Target, the pilus assembly protein PilZ from Methylobacterium (possibly a single domain of it): MVFVLGERSAMDTERRRQRRDDAFKTGTLFFAEGRQCADCLVWNLSMFGAMLEVEDDTEVSNSGRFICERLYADRAYRMIWRDGRKLGIEFED

Starting minibinder, 88 residues: QPDIEAKSFEIGNTFYVLVIIDGVAFLFRVKSPEEFRKFKEEDAKNLLKDPRIRRRVRKYYERRARRAEKRGDERWAEYLRRLIRLLQ

The two are predicted to dock like this:
């Protein structure tokens, strides 16, 4: 058994909003045929895509799978653009 | 008592187990198919109850939080400190 990467986000129903420590919306990008992953912060999310932020110098492939349990998202993605730590993805499924 | 859920899945040839504590997800990679079968969802809910695993995961996030602090990345540092508090 190997611990590789950890992760996180709090999940809640659409009816509850929190302004405290739980304001972060986070997800995980999986790429390289699932061999690699990276944590990300979710700046916004729509039915068509998302704007995300990763830690500095994080490599992210142009396509893969995006999971954010808090927002009930589990989608195939394609990266549309990247500017430093910020990146935009489009959902393909 | 915290709300613990678990999800297991395969992407390519890589097996993952996701443990969700109060909506915050902790990701584990499982090296082999045999071990993956042993960590079915009901077993996965107990993964972070093992103090050795819990301590290793906490230390991993502590290292990441310190790196974020040194870079002045306060948004990421605050997120990582929140994860650490859940593993206390």
């Amino acid at each position: 058994m190997v611990f590789v990467l950890g992760e996180r986000s709090a999940m809640d129903t659409e009816r509850r909003r929190q302004r405290r420590d739980d304001a972060f919306k986070t997800g995980t990008l999986f790429f390289a045929e699932g061999r690699q992953c990276a944590d990300c912060l979710v700046w916004n999310l729509s039915m068509f895509g998302a704007m995300l932020e990763v830690e500095d110098d994080t490599e992210v492939s142009n396509s893969g799978r995006f999971i954010c349990e808090r927002l009930y998202a589990d989608r195939a993605y394609r990266m549309i653009w990247r500017d430093g730590r910020k990146l935009g993805i489009e959902f393909e499924d | 008592q915290p709300d613990i859920e678990a999800k297991s899945f395969e992407i390519g040839n890589t097996f993952y187990v996701l443990v969700i504590i109060d909506g915050v997800a902790f990701l584990f990679r499982v090296k082999s198919p045999e071990e993956f079968r042993k960590f079915k969802e009901e077993d996965a809910k107990n993964l972070l109850k093992d103090p050795r695993i819990r301590r290793r995961v906490r230390k991993y996030y502590e290292r990441r939080a310190r790196r974020a602090e040194k870079r002045g990345d306060e948004r990421w540092a605050e997120y990582l400190r929140r994860l650490i508090r859940l593993l206390q």

The site lies mostly on the target's strands. Target Phe30 and Ile67 form a hydrophobic patch, met by binder strand residues including Phe9, Tyr16 and Leu27. Target Phe24 and Leu41 lie near the acidic Asp39, Glu53 and Glu55, a region covered by the binder's third and fourth helices. All structures and outcomes here come from computation, not experiment. Each mutant is built on the best design so far, the incumbent, and compared with it.

## Mutant 1: Y60W

With Y60W, the predicted interaction with the target suffers. Binder Tyr60, in the third helix, rests against target Leu5. The tryptophan mutant has no reliable placement on the target, so there are no new contacts to compare. The larger ring may simply not fit. Tyr60 stays.

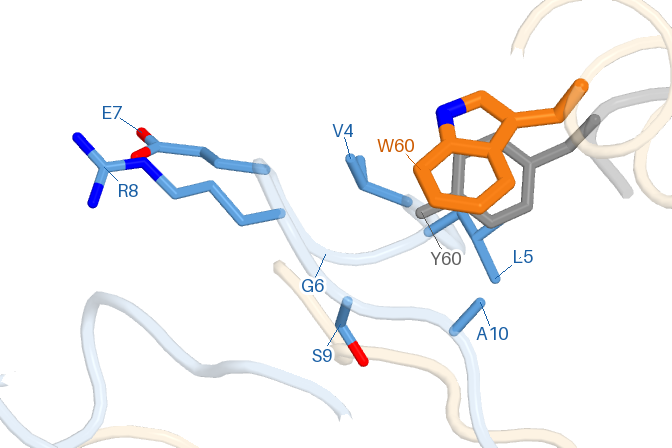
Y60W near target Leu5 and Gly6, with the old side chain in gray, the new one in orange and target residues in blue. Throughout, dashed lines are the polar contacts of just the one model drawn; the text goes by what most predictions agree on, which may be fewer bonds.

## Mutant 2: Y61F

For Y61F, the prediction is a large loss of affinity. Binder Tyr61, also in the third helix, only grazes target Gly6 and Asp39, yet removing its hydroxyl leaves the complex without a dependable model. Such light contacts do not explain so large an effect. The edit is dropped.

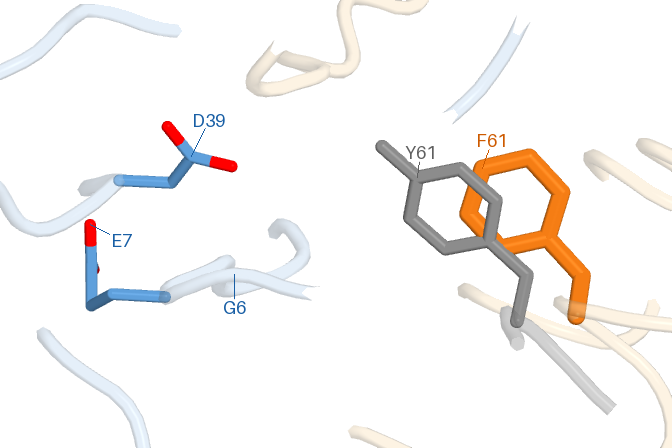
Y61F with target Gly6, Glu7 and Asp39.

## Mutant 3: R64S

Once R64S is made, the modelled interaction is severely undermined. Binder Arg64 reaches from the third helix to form salt bridges with target Asp39 and Glu55. Serine is too short to reach them and carries no charge, and the mutant finds no convincing binding position. This design probably relies on that charge pairing, and Arg64 is retained.

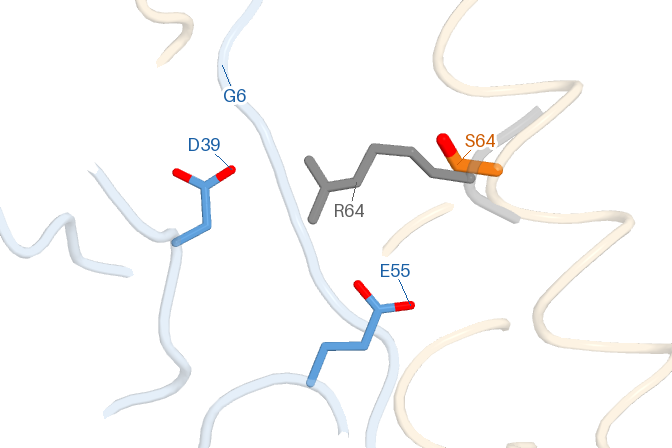
R64S with target Gly6, Asp39 and Glu55.

## Mutant 4: L80Y

Carrying L80Y, the binder improves in predicted binding. Leu80, in its fourth helix, hardly reaches target Glu55, whereas tyrosine both lies against that glutamate and hydrogen-bonds to it. A longer side chain with a polar tip seems better suited to this acidic surface.

The binder also shifts: its Trp76 gains a hydrogen bond to target Glu53, while its Arg64 loses the salt bridge to target Asp39. This mutant becomes the incumbent.

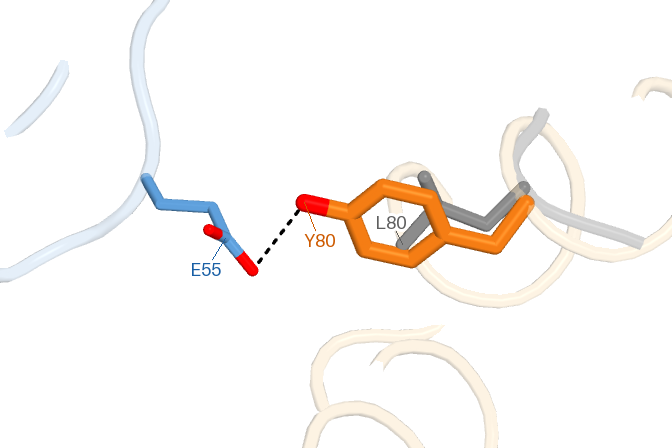
L80Y with target Glu55.

## Mutant 5: D73R

Computationally, the D73R mutant binds more favorably than the incumbent. Asp73, in the binder loop before the fourth helix, pairs with target Arg85 but sits close to the like charges of target Glu53 and Glu55. Arginine instead forms a salt bridge with target Asp56 and lies against Arg85, now itself a like charge. Binder Arg71 loses its salt bridge to target Asp57.

The inference is that matching the broadly acidic surroundings matters more than pairing with Arg85. D73R is carried forward.

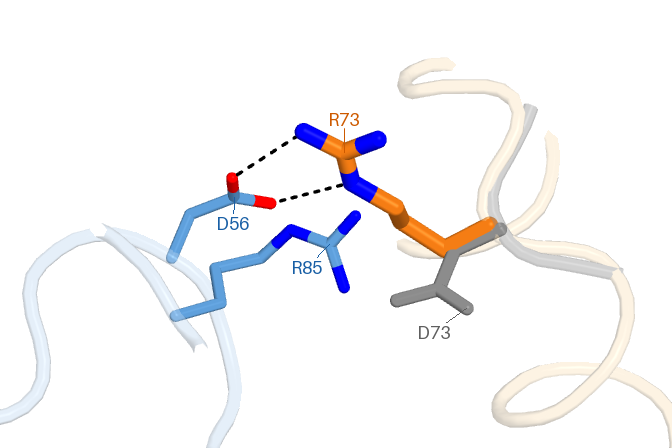
D73R with target Asp56 and Arg85, the old binder laid onto the new pose.

## Mutant 6: Y16M

The Y16M mutant loses a great deal of predicted affinity. Tyr16, on the binder's second strand, packs against target Phe30 and hydrogen-bonds to the backbone of target Gly34. Methionine keeps the Phe30 contact but not the hydrogen bond, and binder Arg29 also loses its bond to the backbone of target Arg35. Hydrophobic contact alone appears insufficient here, so Tyr16 stays.

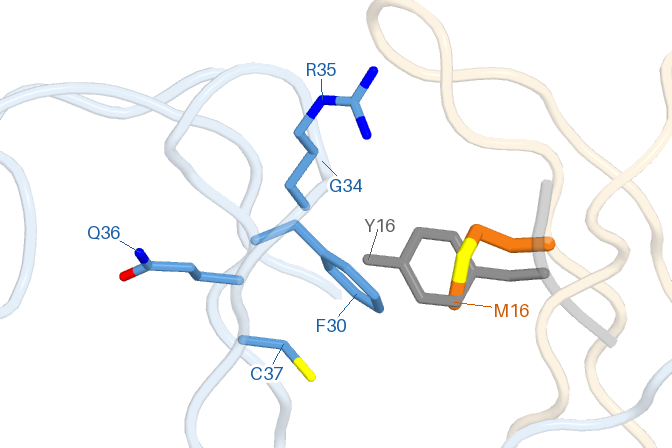
Y16M with target Phe30, Gly34, Arg35 and Cys37.

## Mutant 7: L27P

The modelled interaction is essentially unaffected by L27P. Binder position 27 is on the third strand, where proline's lack of a backbone NH could be disruptive, but proline touches target Phe30 just as leucine does.

Nearby contacts are reshuffled. Binder Lys7 trades packing against target Glu69 for a salt bridge with Asp74, binder Phe9 meets target Arg65, and binder Thr14 moves its hydrogen bond from the backbone of target Gly34 to that of Glu33. The incumbent stands.

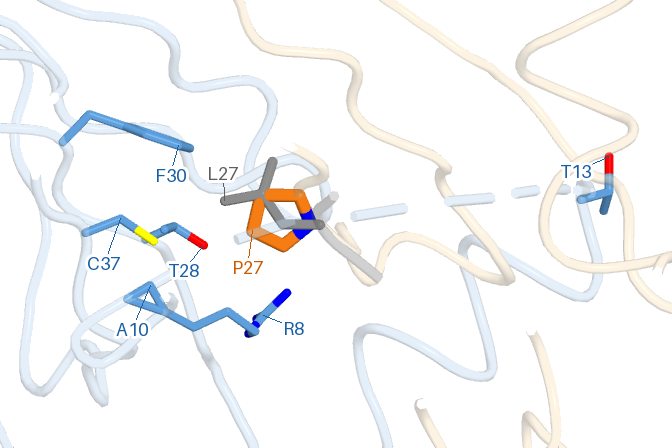
L27P with target Thr28, Phe30 and Cys37.

## Mutant 8: L27F/R75Y

For L27F/R75Y, the predicted outcome is a loss of affinity. Binder Phe27 keeps the contact with target Phe30 and adds a backbone hydrogen bond with target Phe3. In the binder's fourth helix, Arg75 lies against target Phe24 and Trp43, while its tyrosine replacement lies against Phe24 and Leu41.

These contacts offer no clear cause. Crowding at 27 and the lost positive charge at 75 are both possible, but the edits cannot be separated. Neither is kept.

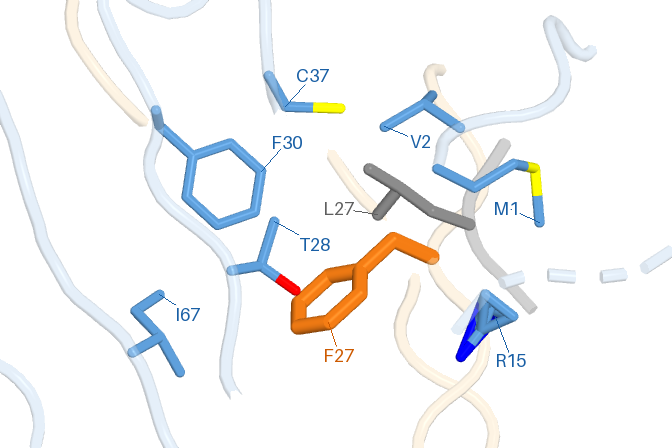
L27F with target Thr28, Phe30, Cys37 and Ile67.

## Mutant 9: Y61L

Making Y61L sharply weakens the predicted interaction. In the current incumbent, binder Tyr61 hydrogen-bonds to the backbone of target Thr13. Leucine has no side-chain donor, and the mutant cannot be placed with confidence.

Leucine and phenylalanine both lack the hydroxyl, which suggests that this group matters. Its role is uncertain, since the Thr13 bond is absent from the design on which Y61F is tested. Tyr61 remains.

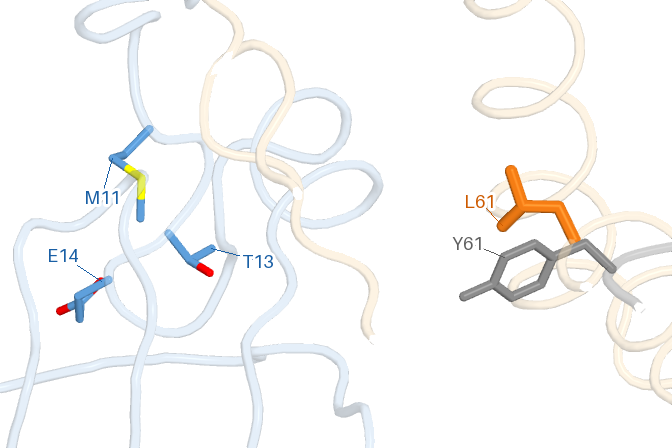
Y61L with target Met11, Thr13 and Glu14.

## Mutant 10: I20T/Y79H

With I20T/Y79H, the binder's computed binding improves. On its second strand, Ile20 packs against target Glu69, which threonine only brushes. In its fourth helix, Tyr79 touches target Thr26 and both contacts and hydrogen-bonds to the backbone of Glu14 and Arg15; histidine keeps only Thr26.

Elsewhere, binder Lys7 gains a salt bridge with target Asp74, and binder Arg82 meets target Ala23. Both edited positions lose contact, so their local interactions do not account for the gain, and neither edit can be credited alone. The pair enters the incumbent.

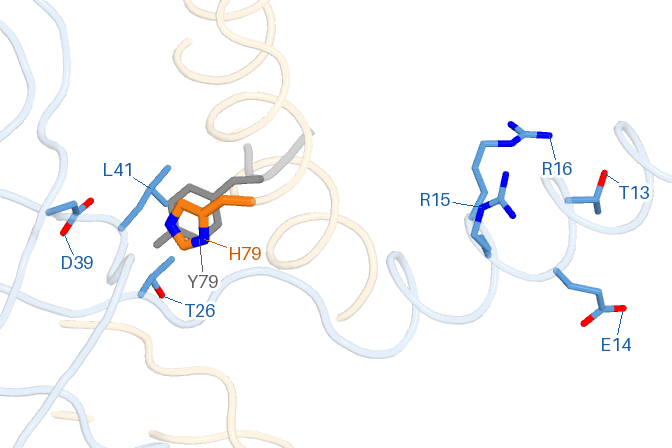
Y79H with target Glu14, Arg15, Thr26, Asp39 and Leu41.

## Mutant 11: Y16W/L27P

In the computed complex, Y16W/L27P binds better than the incumbent. Binder Trp16 preserves tyrosine's packing against target Phe30 and its hydrogen bond to the Gly34 backbone, and extends to Cys37. Binder Pro27 likewise adds Cys37 to its Phe30 contact. Binder Leu18 moves from target Glu69 to Ile67, and binder His79 gains a hydrogen bond to target Asp39.

Unlike methionine, tryptophan offers both an aromatic face and a hydrogen-bond donor. L27P alone makes little difference on an earlier incumbent, which hints at a role for Trp16, but Y16W is not tested separately. Both edits are carried forward.

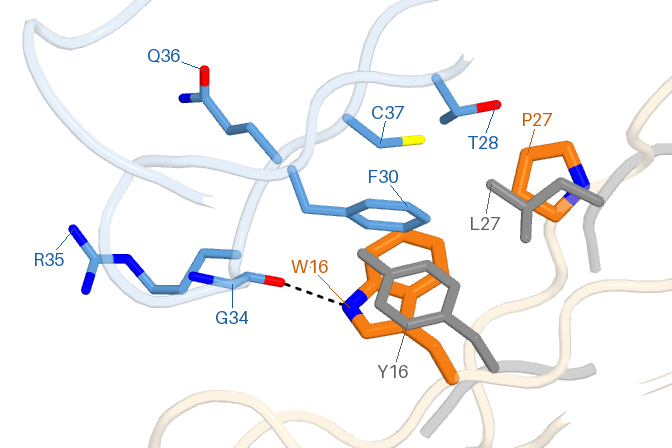
Y16W/L27P with target Phe30, Gly34 and Cys37.

## Mutant 12: L18F

The L18F mutant is predicted to lose affinity. Leu18, on the binder's second strand, packs against target Ile67, and phenylalanine adds target Thr28 and Phe30. However, the binder shifts, and its Thr20 loses contact with target Glu69. The rigid ring may gain its contacts at the expense of the overall fit. Leu18 stays.

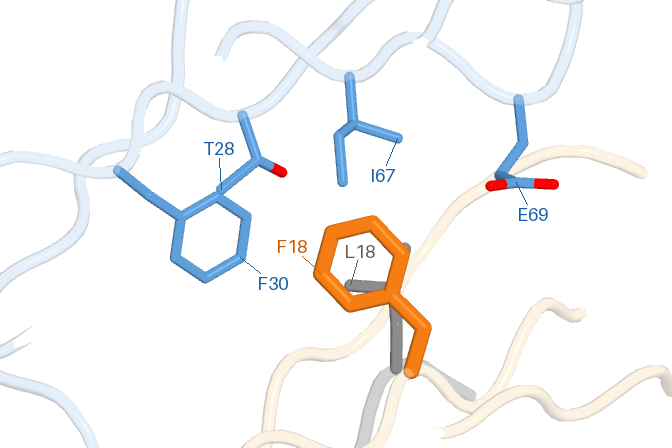
L18F with target Thr28, Phe30, Ile67 and Glu69, the old binder laid onto the new pose.

## Mutant 13: L18M

L18M leaves the predicted interaction about where it is. Binder Met18 keeps target Ile67 and also reaches Phe30 and Glu69, without the shift seen with phenylalanine. A flexible chain seems easier to accommodate than a ring, although the added contacts bring no evident benefit. The incumbent is unchanged.

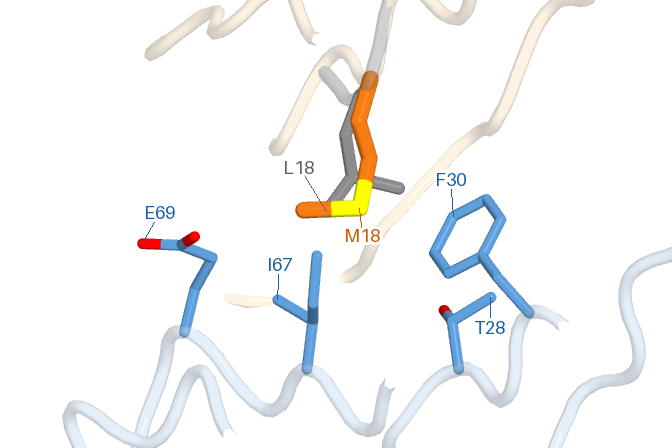
L18M with target Thr28, Phe30, Ile67 and Glu69.

## Mutant 14: T14L/W76K

For T14L/W76K, the prediction is a steep drop in affinity. Thr14, on the binder's second strand, touches target Gly34. Trp76, in its fourth helix, lies across target Asp39, Cys40, Leu41, Val54 and Glu55 and hydrogen-bonds to Glu53. The mutant yields no trustworthy complex.

Lysine suits the local charge but cannot reproduce the broad indole surface, making W76K the likelier cause, though T14L may contribute. Both edits are discarded.

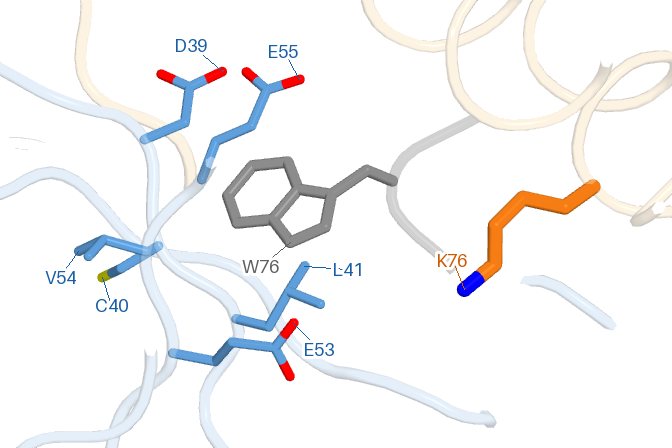
W76K with target Asp39, Cys40, Leu41, Glu53, Val54 and Glu55, the mutant laid onto the earlier design's pose.

## Mutant 15: L83K

Once L83K is made, the modelled interaction is strengthened. Leu83, in the binder's fourth helix, has no persistent target contact, while lysine forms a salt bridge with target Asp39. That aspartate thus regains the kind of partner it lost with L80Y, a plausible source of the gain. The binder also shifts, and its Asp22 gains a backbone hydrogen bond with target Arg70. This mutant becomes the incumbent.

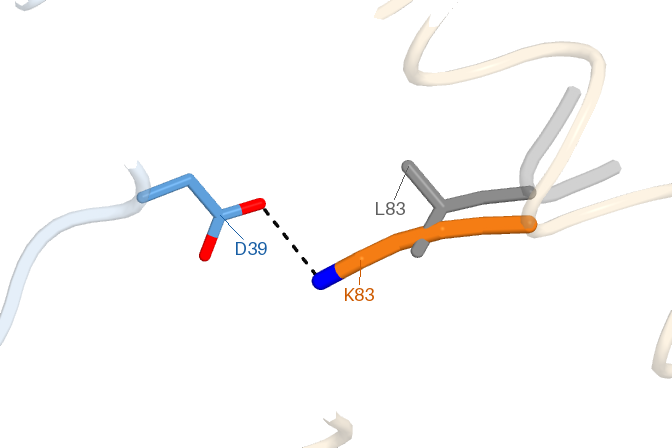
L83K with target Asp39.

## Mutant 16: R64N

Carrying R64N, the binder is roughly unchanged in predicted binding. Its Arg64 now bridges only to target Glu55. Asparagine makes no lasting target contact, and binder His79 loses its packing against target Leu41.

The contrast with R64S may reflect the changed surroundings: binder Lys83 now pairs with target Asp39, and binder Tyr80 and Arg67 engage Glu55. A difference between serine and asparagine cannot be excluded. Arg64 is retained.

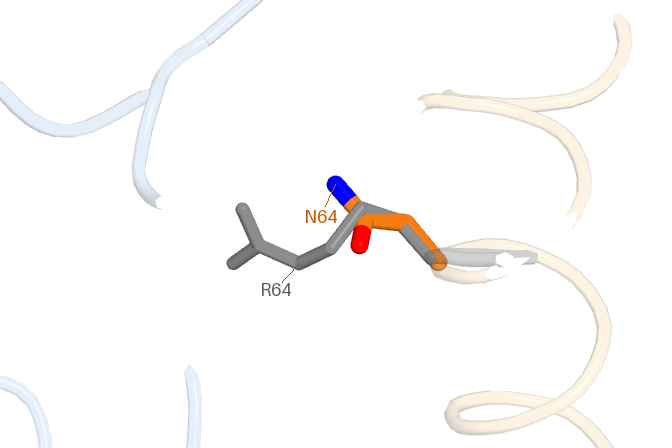
R64N, with the old binder laid onto the new pose and no target residue close enough to be drawn.

## The resulting design

The best design overall is mutant 15, which combines Y16W/I20T/L27P/D73R/Y79H/L80Y/L83K. It is predicted to bind far better than the starting design, and its interface is modelled with confidence.

Final sequence: QPDIEAKSFEIGNTFWVLVTIDGVAFPFRVKSPEEFRKFKEEDAKNLLKDPRIRRRVRKYYERRARRAEKRGRERWAEHYRRKIRLLQ

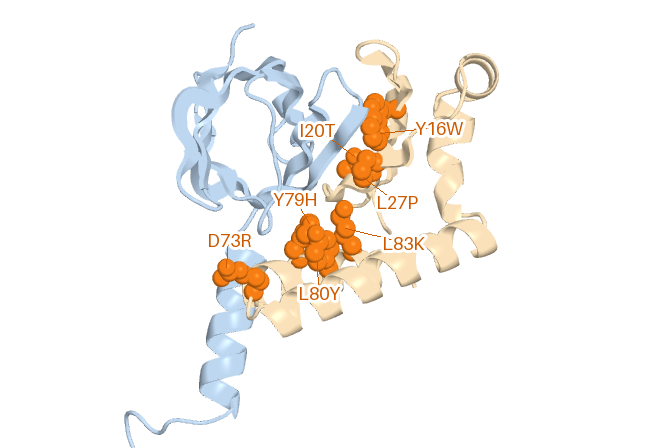
The whole final complex, with the target in pale blue, the binder in pale orange and side chains that differ from the start as orange spheres.

## What the predictions favor

Around target Phe30, Cys37 and Ile67, the predictions favor a close hydrophobic fit, supplied by binder Phe9, Ile11, Trp16, Leu18 and Pro27. Binder position 16 does best with an aromatic side chain that can also hydrogen-bond to the target Gly34 backbone. Position 18 accepts leucine or methionine, and position 27 leucine or proline.

Across target Asp39, Glu53, Glu55 and Asp56, they favor positive charges and hydrogen-bond donors: binder Arg73 for Asp56, Tyr80 for Glu55 and Lys83 for Asp39. Binder Trp76 covers the middle of this region and is worth preserving, although it is only replaced alongside another edit. Binder Arg64 appears important until other residues engage its acidic partners.

The predictions argue against an acid at binder position 73, methionine at 16, phenylalanine at 18 and tryptophan at 60. They also argue against removing the hydroxyl of binder Tyr61, even though its visible contacts with the target are sparse.